# Fitting a minibinder around a loop tryptophan

A tryptophan in a loop is the most distinctive residue of this site, and two helices of the starting minibinder meet at its ring. The target is a superoxide dismutase copper/zinc binding domain-containing protein from Heterotrichida, possibly a single domain of it. All structures and effects on binding here come from computation, not experiment.

Target: MALTRIAAGFTLLFTSSTLSSSNERVSTEVKARATLTGKLVSGEAEFFQPRYTLNTEISIKATGLNPNKPHGLQIHEAGKDGQVAEIYNPFARKHGGPWSTERKVGDLGNIKGDEKGEGALKVSDPYVKLSGKFSVIGKILAIHENPDDLGYGRNDQSLIDGQAGPAISSGAISQVS

Starting binder: MTEEERKRTQEKHDLIIYILELAFWYLPKEAAKALFTFLLNEAFDEAFADLTEEQKAHIRKVLKSMIKQLN

Folding the sequences together gives this model.
């Protein structure tokens, strides 16, 4: 089977994310974890990419959130000394929500605190990878002060970072297995 | 389809996704799940009739994903 014919046909359907790896399945399952630390907000995240699947399963629990408020949830490049840098964006996309057709790899939307300030989120995400060139291992998972506006804030900053404000809890994503 | 028509349907598709995301983050869990289930199972063809087949397929995936996460 000619690799060129398959790649060409699929490229027409996924023009904005057409670089070679969009159809690759993970041949080896990978697990990762992040411990989120901050002044008032703590969390734990687990990442699991099952063998022969495209999606990464992401499970996040957090405490100390503002009650009944969504907080931006994003994966970032690691800056100097592990600081939260820009949202992880290897394909140079505009910021969106996790279900948007145009989004950054790090665009995970929000996590919402309940009346006790506790939040939990479980997602199956097709953009986050735990292996290969675009792996998020070594990147920073962050919970932000304000809601992520999902790119609909009607200004340029919304299309950069969703106006989510500073990180209030963060931690590096490290491979467990 | 003209370029203007393609842009308009894409803008509508993006707005629909945004509204679904707002409902997911801001509505109570059971209300959001009921809404998404209704849209997927009862109202889909009427609600999204003027979208392309690719856009409809995306919205079906989104609704299924949202329902699964709210279980």
């Amino acid at each position: 089977m000619a690799l060129t014919r398959i790649a060409a046909g699929f490229t027409l359907l996924f023009t904005s994310s057409t670089l070679s790896s969009s159809n690759e399945r993970v041949s080896t399952e990978v697990k990762a974890r992040a411990t989120l630390t901050g002044k008032l907000v703590s969390g734990e995240a687990e990442f699991f990419q099952p063998r022969y699947t495209l999606n990464t399963e992401i499970s996040i629990k957090a405490t100390g959130l503002n009650p009944n408020k969504p907080h931006g949830l994003q994966i970032h490049e690691a800056g100097k000394d592990g600081q939260v840098a820009e949202i992880y964006n290897p394909f140079a996309r505009k910021h969106g929500g996790p279900w948007s057709t145009e989004r950054k790899v790090g665009d995970l939307g929000n996590i919402k605190g309940d009346e006790k300030g506790e939040g939990a989120l479980k997602v199956s995400d097709p953009y986050v990878k735990l292996s290969g060139k675009f792996s998020v291992i070594g990147k920073i998972l962050a919970i932000h002060e304000n809601p992520d506006d999902l790119g609909y804030g009607r200004n340029d900053q919304s299309l950069i970072d969703g106006q989510a404000g500073p990180a209030i809890s963060s931690g590096a994503i490290s491979q467990v297995s | 389809m003209t370029e203007e028509e393609r842009k308009r349907t894409q803008e509508k598709h993006d707005l629909i996704i945004y509204i679904l995301e707002l409902a997911f983050w801001y509505l109570p869990k059971e209300a959001a799940k009921a809404l998404f289930t209704f849209l997927l199972n009862e109202a889909f063809d009427e609600a999204f009739a003027d979208l392309t087949e690719e856009q409809k397929a995306h919205i079906r995936k989104v609704l299924k994903s949202m329902i699964k996460q709210l279980n």

Each design is made from, and compared with, the working design, meaning the strongest predicted up to that point.

## Helix 1 and the target's loops

Problem: Binder Y18 lies against target Y152, and binder Y26 against target P70. What does Y18L/Y26I do?

Solution: The pair is predicted to be severely damaging and is dropped. No reliable complex emerges, so neither the new contacts nor each replacement's share can be judged.

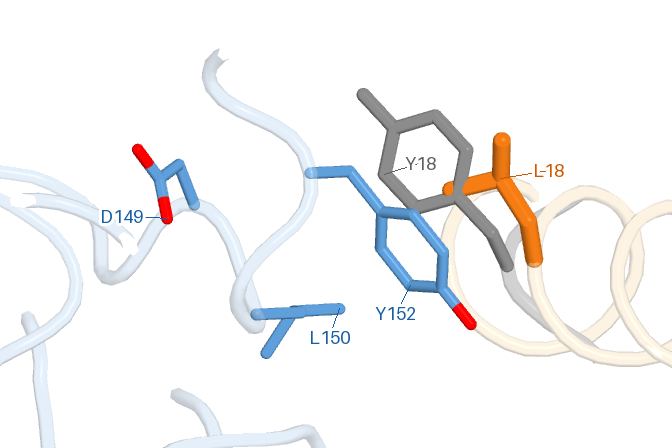
Y18L beside target D149, L150 and Y152, with the old side chain gray, the new one orange and target residues blue. Dashes in these pictures mark polar contacts in a single prediction; the text counts only contacts that most of the models share.

Problem: Binder E21 touches target G97, W99 and L150 and hydrogen-bonds to the W99 backbone, while binder F24 rests against W99. How does E21L/F24L fare?

Solution: This too is predicted to be severely damaging, and the binder cannot be placed with confidence. Leucine offers neither a side-chain hydrogen bond nor an aromatic face, and either loss could matter.

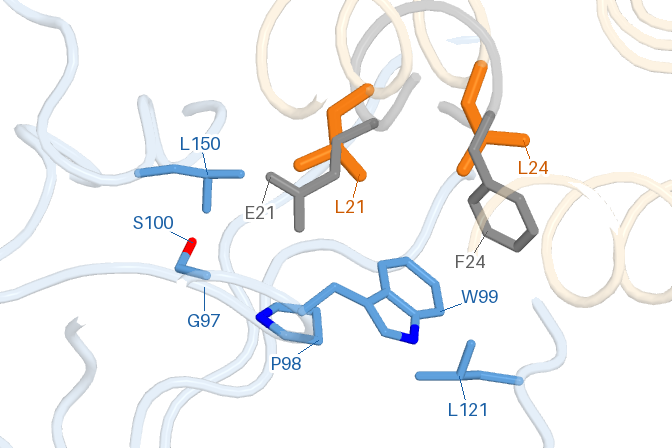
E21L/F24L near target G97, W99 and L150.

Problem: What if E21H changes only the glutamate that bonds to the target's W99 backbone?

Solution: It is predicted to be tolerated, without gain, so E21 stays. Histidine keeps the bond and the other contacts and adds target P98, suggesting that a negative charge is unnecessary here.

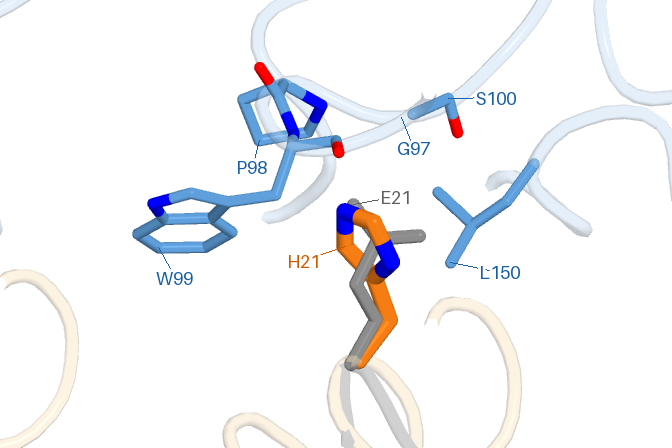
E21H with target G97, P98, W99 and L150.

Problem: What happens when Y18I puts a branched aliphatic side chain where the ring meets target Y152?

Solution: The replacement is predicted to be plainly damaging and is discarded. I18 still touches Y152, joined by binder L22, but binder D14 loses its hydrogen bonds to target T101 and Y152. Isoleucine may seat this stretch of helix less well than a flat ring.

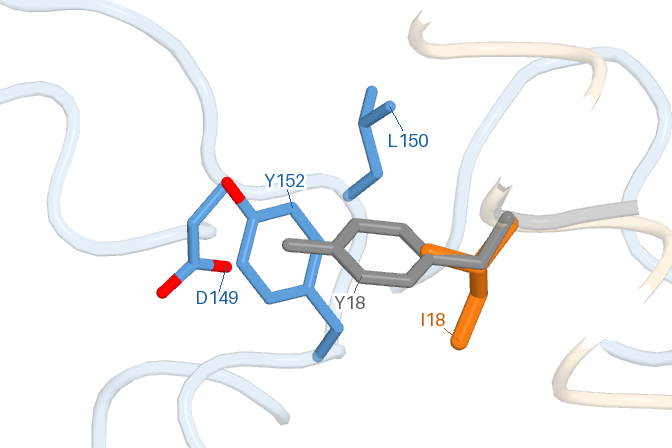
Y18I beside target L150 and Y152.

## Helices 1 and 3 together

Problem: Binder D14 hydrogen-bonds to target T101 and, through a backbone bond, to Y152. Binder E54 has no lasting target contact. What follows from D14Y/E54D?

Solution: Predicted to be clearly damaging, the pair is left behind. Y14 lies against Y152 and bonds to the target's G151 backbone, and D54 stays clear of the target. Binder Y18 and E21 gain bonds to Y152, but I17 loses target W99 and W25 loses target L121. The larger residue at 14 may shift the helix, though its effect is not isolated.

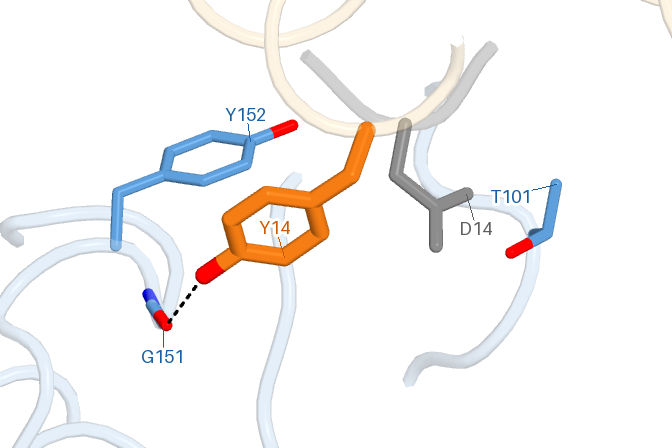
D14Y among target T101, G151 and Y152.

Problem: Binder I17 touches target W99, and binder Q69 touches W99, K122 and V123. What is the effect of I17Y/Q69N?

Solution: The combination is predicted to be severely damaging and is not kept. With no dependable model of the complex, crowding by tyrosine and the shorter reach of asparagine are only possible causes.

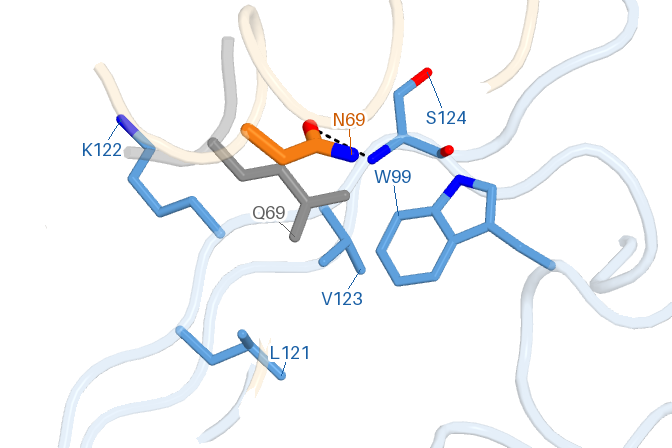
Q69N near target W99, K122 and V123.

Problem: Y18F removes just the hydroxyl from the ring against target Y152. Does that matter?

Solution: It is predicted to be tolerated, with essentially no change, and Y18 remains. Phenylalanine keeps the Y152 contact. Together with the isoleucine result, this suggests that the ring matters more than its hydroxyl.

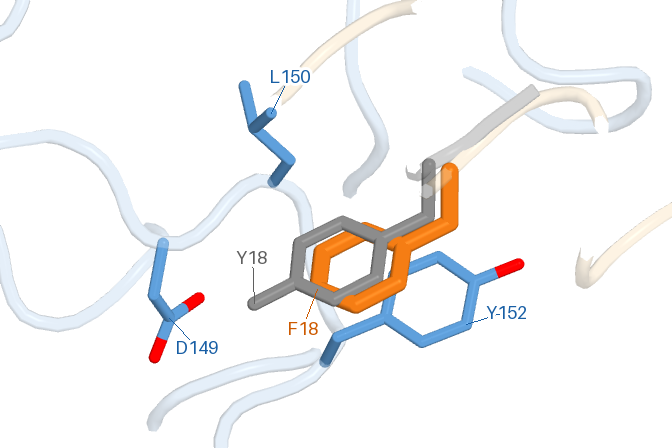
Y18F next to target L150 and Y152.

Problem: How does Y18D/E54P fare, replacing both the partner of target Y152 and a helix 3 residue that makes no regular contact?

Solution: It is predicted to be severely damaging, yields no trustworthy binding arrangement and is dropped. Aspartate puts a charge in place of the ring, near target D149, and proline can disrupt a helix. Either could be responsible.

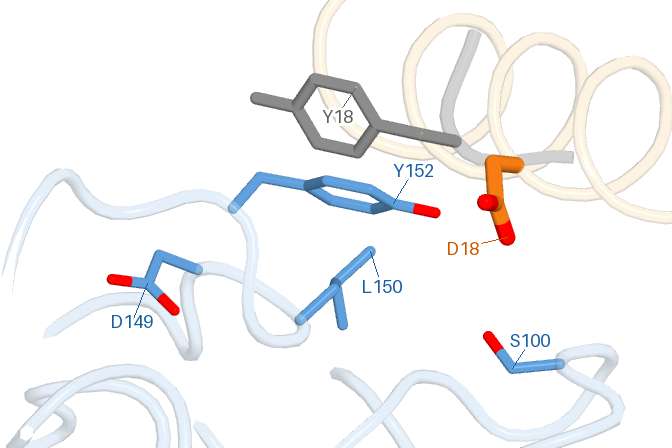
Y18D near target D149, L150 and Y152.

## The strands beside W99

Problem: Binder W25 contacts target W99, G109, N110 and L121, and binder V62 leans on W99. What comes of W25Y/V62T?

Solution: The pair is predicted to be clearly advantageous, and both replacements enter the working design. Y25 trades L121 for target L150, hydrogen-bonds to the N110 backbone and gains a backbone bond with target K112. T62 still touches W99, while binder E21 loses target G97. Tyrosine's hydroxyl plausibly suits the exposed strand backbone, but neither replacement is tried alone.

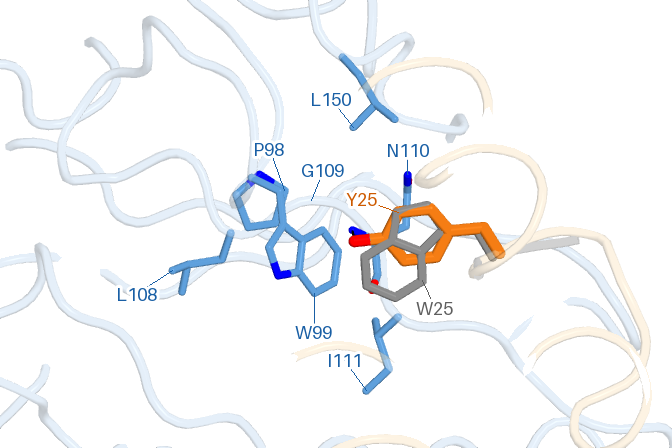
W25Y with target W99, G109, N110 and L150.

Problem: Binder Y18 meets target Y152, and Q69 now meets W99 and V123. What does Y18S/Q69W do?

Solution: These replacements are predicted to be severely damaging and are set aside. S18 still touches Y152, while W69 leaves W99 to lie against target L121 and V123. Binder H13 and H58 lose target T101, and D14 loses its bond with Y152. E21 regains G97 and bonds to target S100 and Y152, evidently without compensating. A lost ring at 18, added bulk at 69, or both may displace the binder.

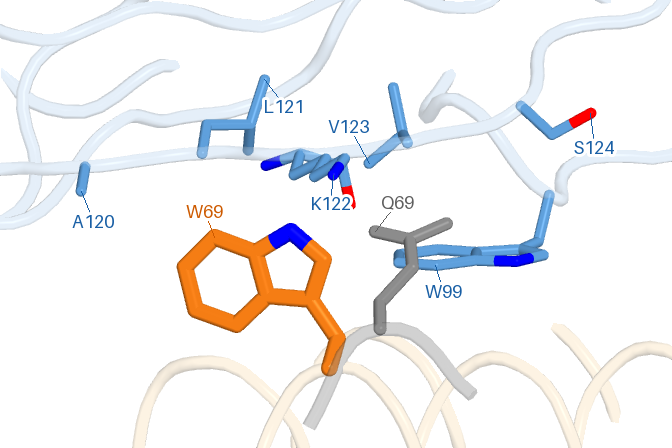
Q69W near target W99, L121 and V123.

## The rim and center of the site

Problem: Binder Q10 only grazes target T101. What does Q10E change?

Solution: It is predicted to be tolerated but neutral, so Q10 stays. E10 makes no persistent target contact, which probably explains why its charge matters little.

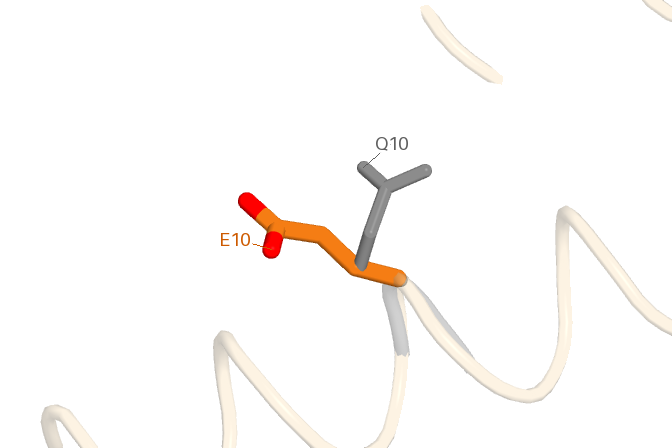
Q10E, with the old binder overlaid on the new pose and no target residue near enough to draw.

Problem: Binder E21 bonds to the target's W99 backbone and touches W99 and L150, while Q69 touches W99 and V123. How does E21D/Q69E fare?

Solution: The pair is predicted to be severely damaging and is discarded, with no credible complex to inspect. Aspartate may be too short to reach the backbone, or a charge at 69 may sit poorly against nonpolar neighbors.

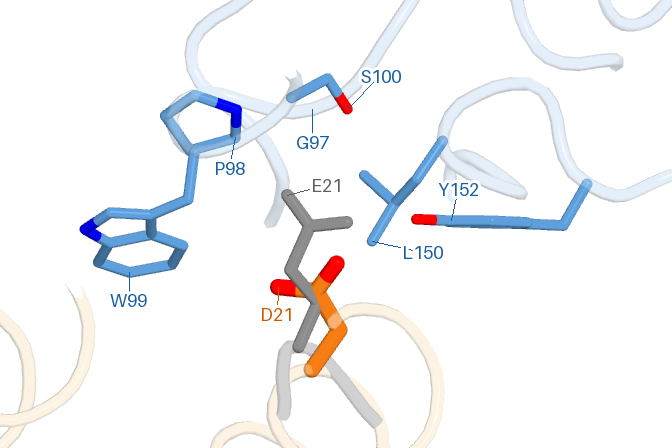
E21D near target W99, S100 and L150.

Problem: What about E21Q, which puts an amide of the same length into that contact with target W99 and L150?

Solution: This replacement is predicted to be clearly advantageous and joins the working design. Q21 keeps the W99 backbone bond, regains target G97 and hydrogen-bonds to target S100. Binder Y18 gains L150, although H13 loses T101 and Y25 loses its K112 bond. An amide can both donate and accept hydrogen bonds, which may suit this loop. Since histidine brings no gain, removing the charge is probably not the whole explanation.

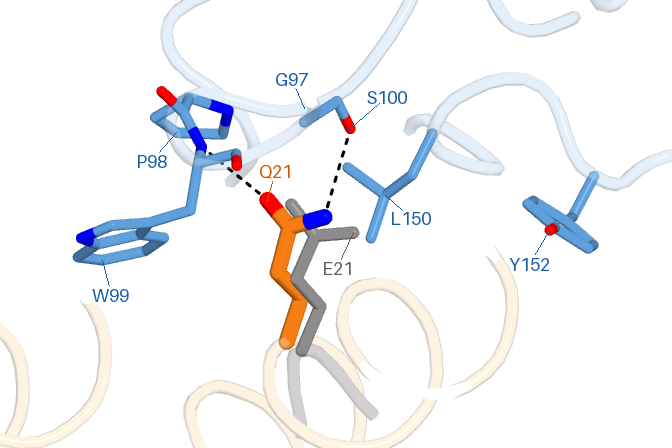
E21Q among target G97, W99, S100 and L150.

Problem: Binder K56, on helix 3, has no sustained contact with the target. What is the effect of K56Q?

Solution: Predicted to be tolerated, it makes no real difference and is not adopted. Q56 also stays off the target. The bond between binder Y25 and target K112 returns without benefit, so it probably contributes little.

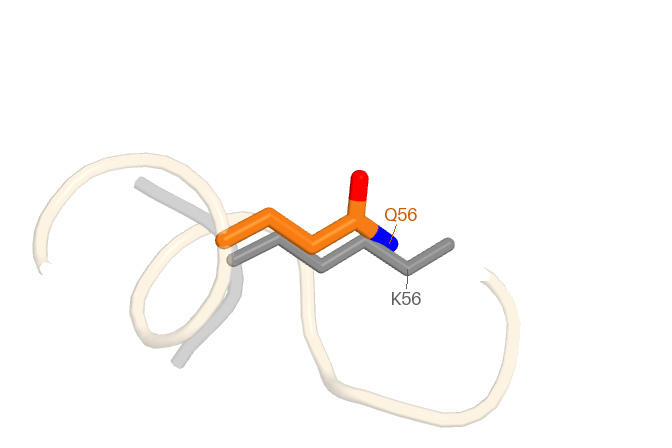
K56Q, with no target residue close enough to show.

Problem: Binder E11 just brushes target Y152. What follows from E11N?

Solution: The replacement is predicted to be tolerated, with no net change, and E11 is retained. N11 forms no stable contact, consistent with a marginal position. The Y25 bond to K112 again reappears without helping.

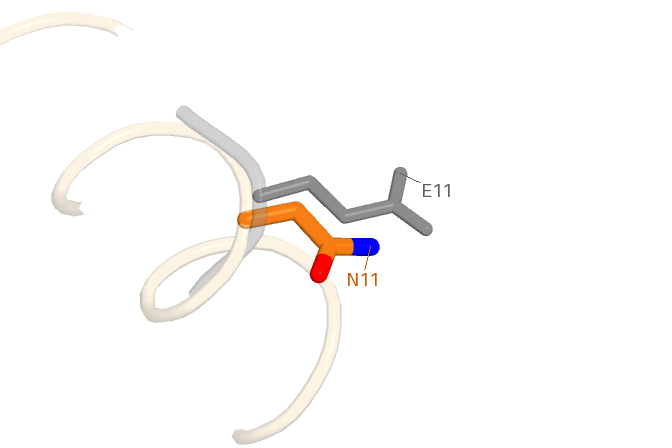
E11N, with no target residue within drawing range.

## The whole interface

The best design overall carries E21Q/W25Y/V62T. Its complex is modelled with confidence, and it is predicted to bind far better than the starting design.

Final binder: MTEEERKRTQEKHDLIIYILQLAFYYLPKEAAKALFTFLLNEAFDEAFADLTEEQKAHIRKTLKSMIKQLN

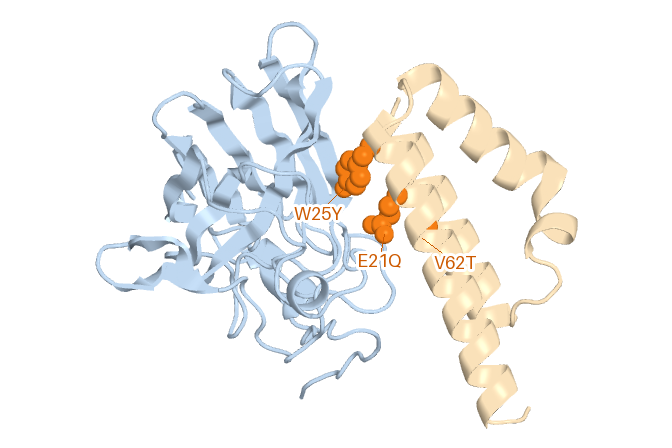
The final complex, with the target pale blue, the binder pale orange and side chains that differ from the start as orange spheres.

The predictions favor enclosing target W99 with binder I17, Q21, F24, T62, M66 and Q69, while S65 hydrogen-bonds to it and H58 to its backbone. Position 21 does best with a polar side chain long enough to reach the loop backbone, glutamine above all. Tyrosine at 25, reaching the target's N110 backbone, is favored together with threonine at 62. Near target Y152, an aromatic ring at 18 is preferred, and D14 links Y152 with T101. Binder Y26 covers target P70, while positions 10, 11 and 56 accept the polar replacements tried.

The predictions argue against losing the ring at 18. They also disfavor leucine or aspartate at 21, tyrosine at 14 or 17, smaller aliphatic residues at 24 or 26, proline at 54, and asparagine, tryptophan or glutamate at 69, although each of these is seen only alongside another replacement.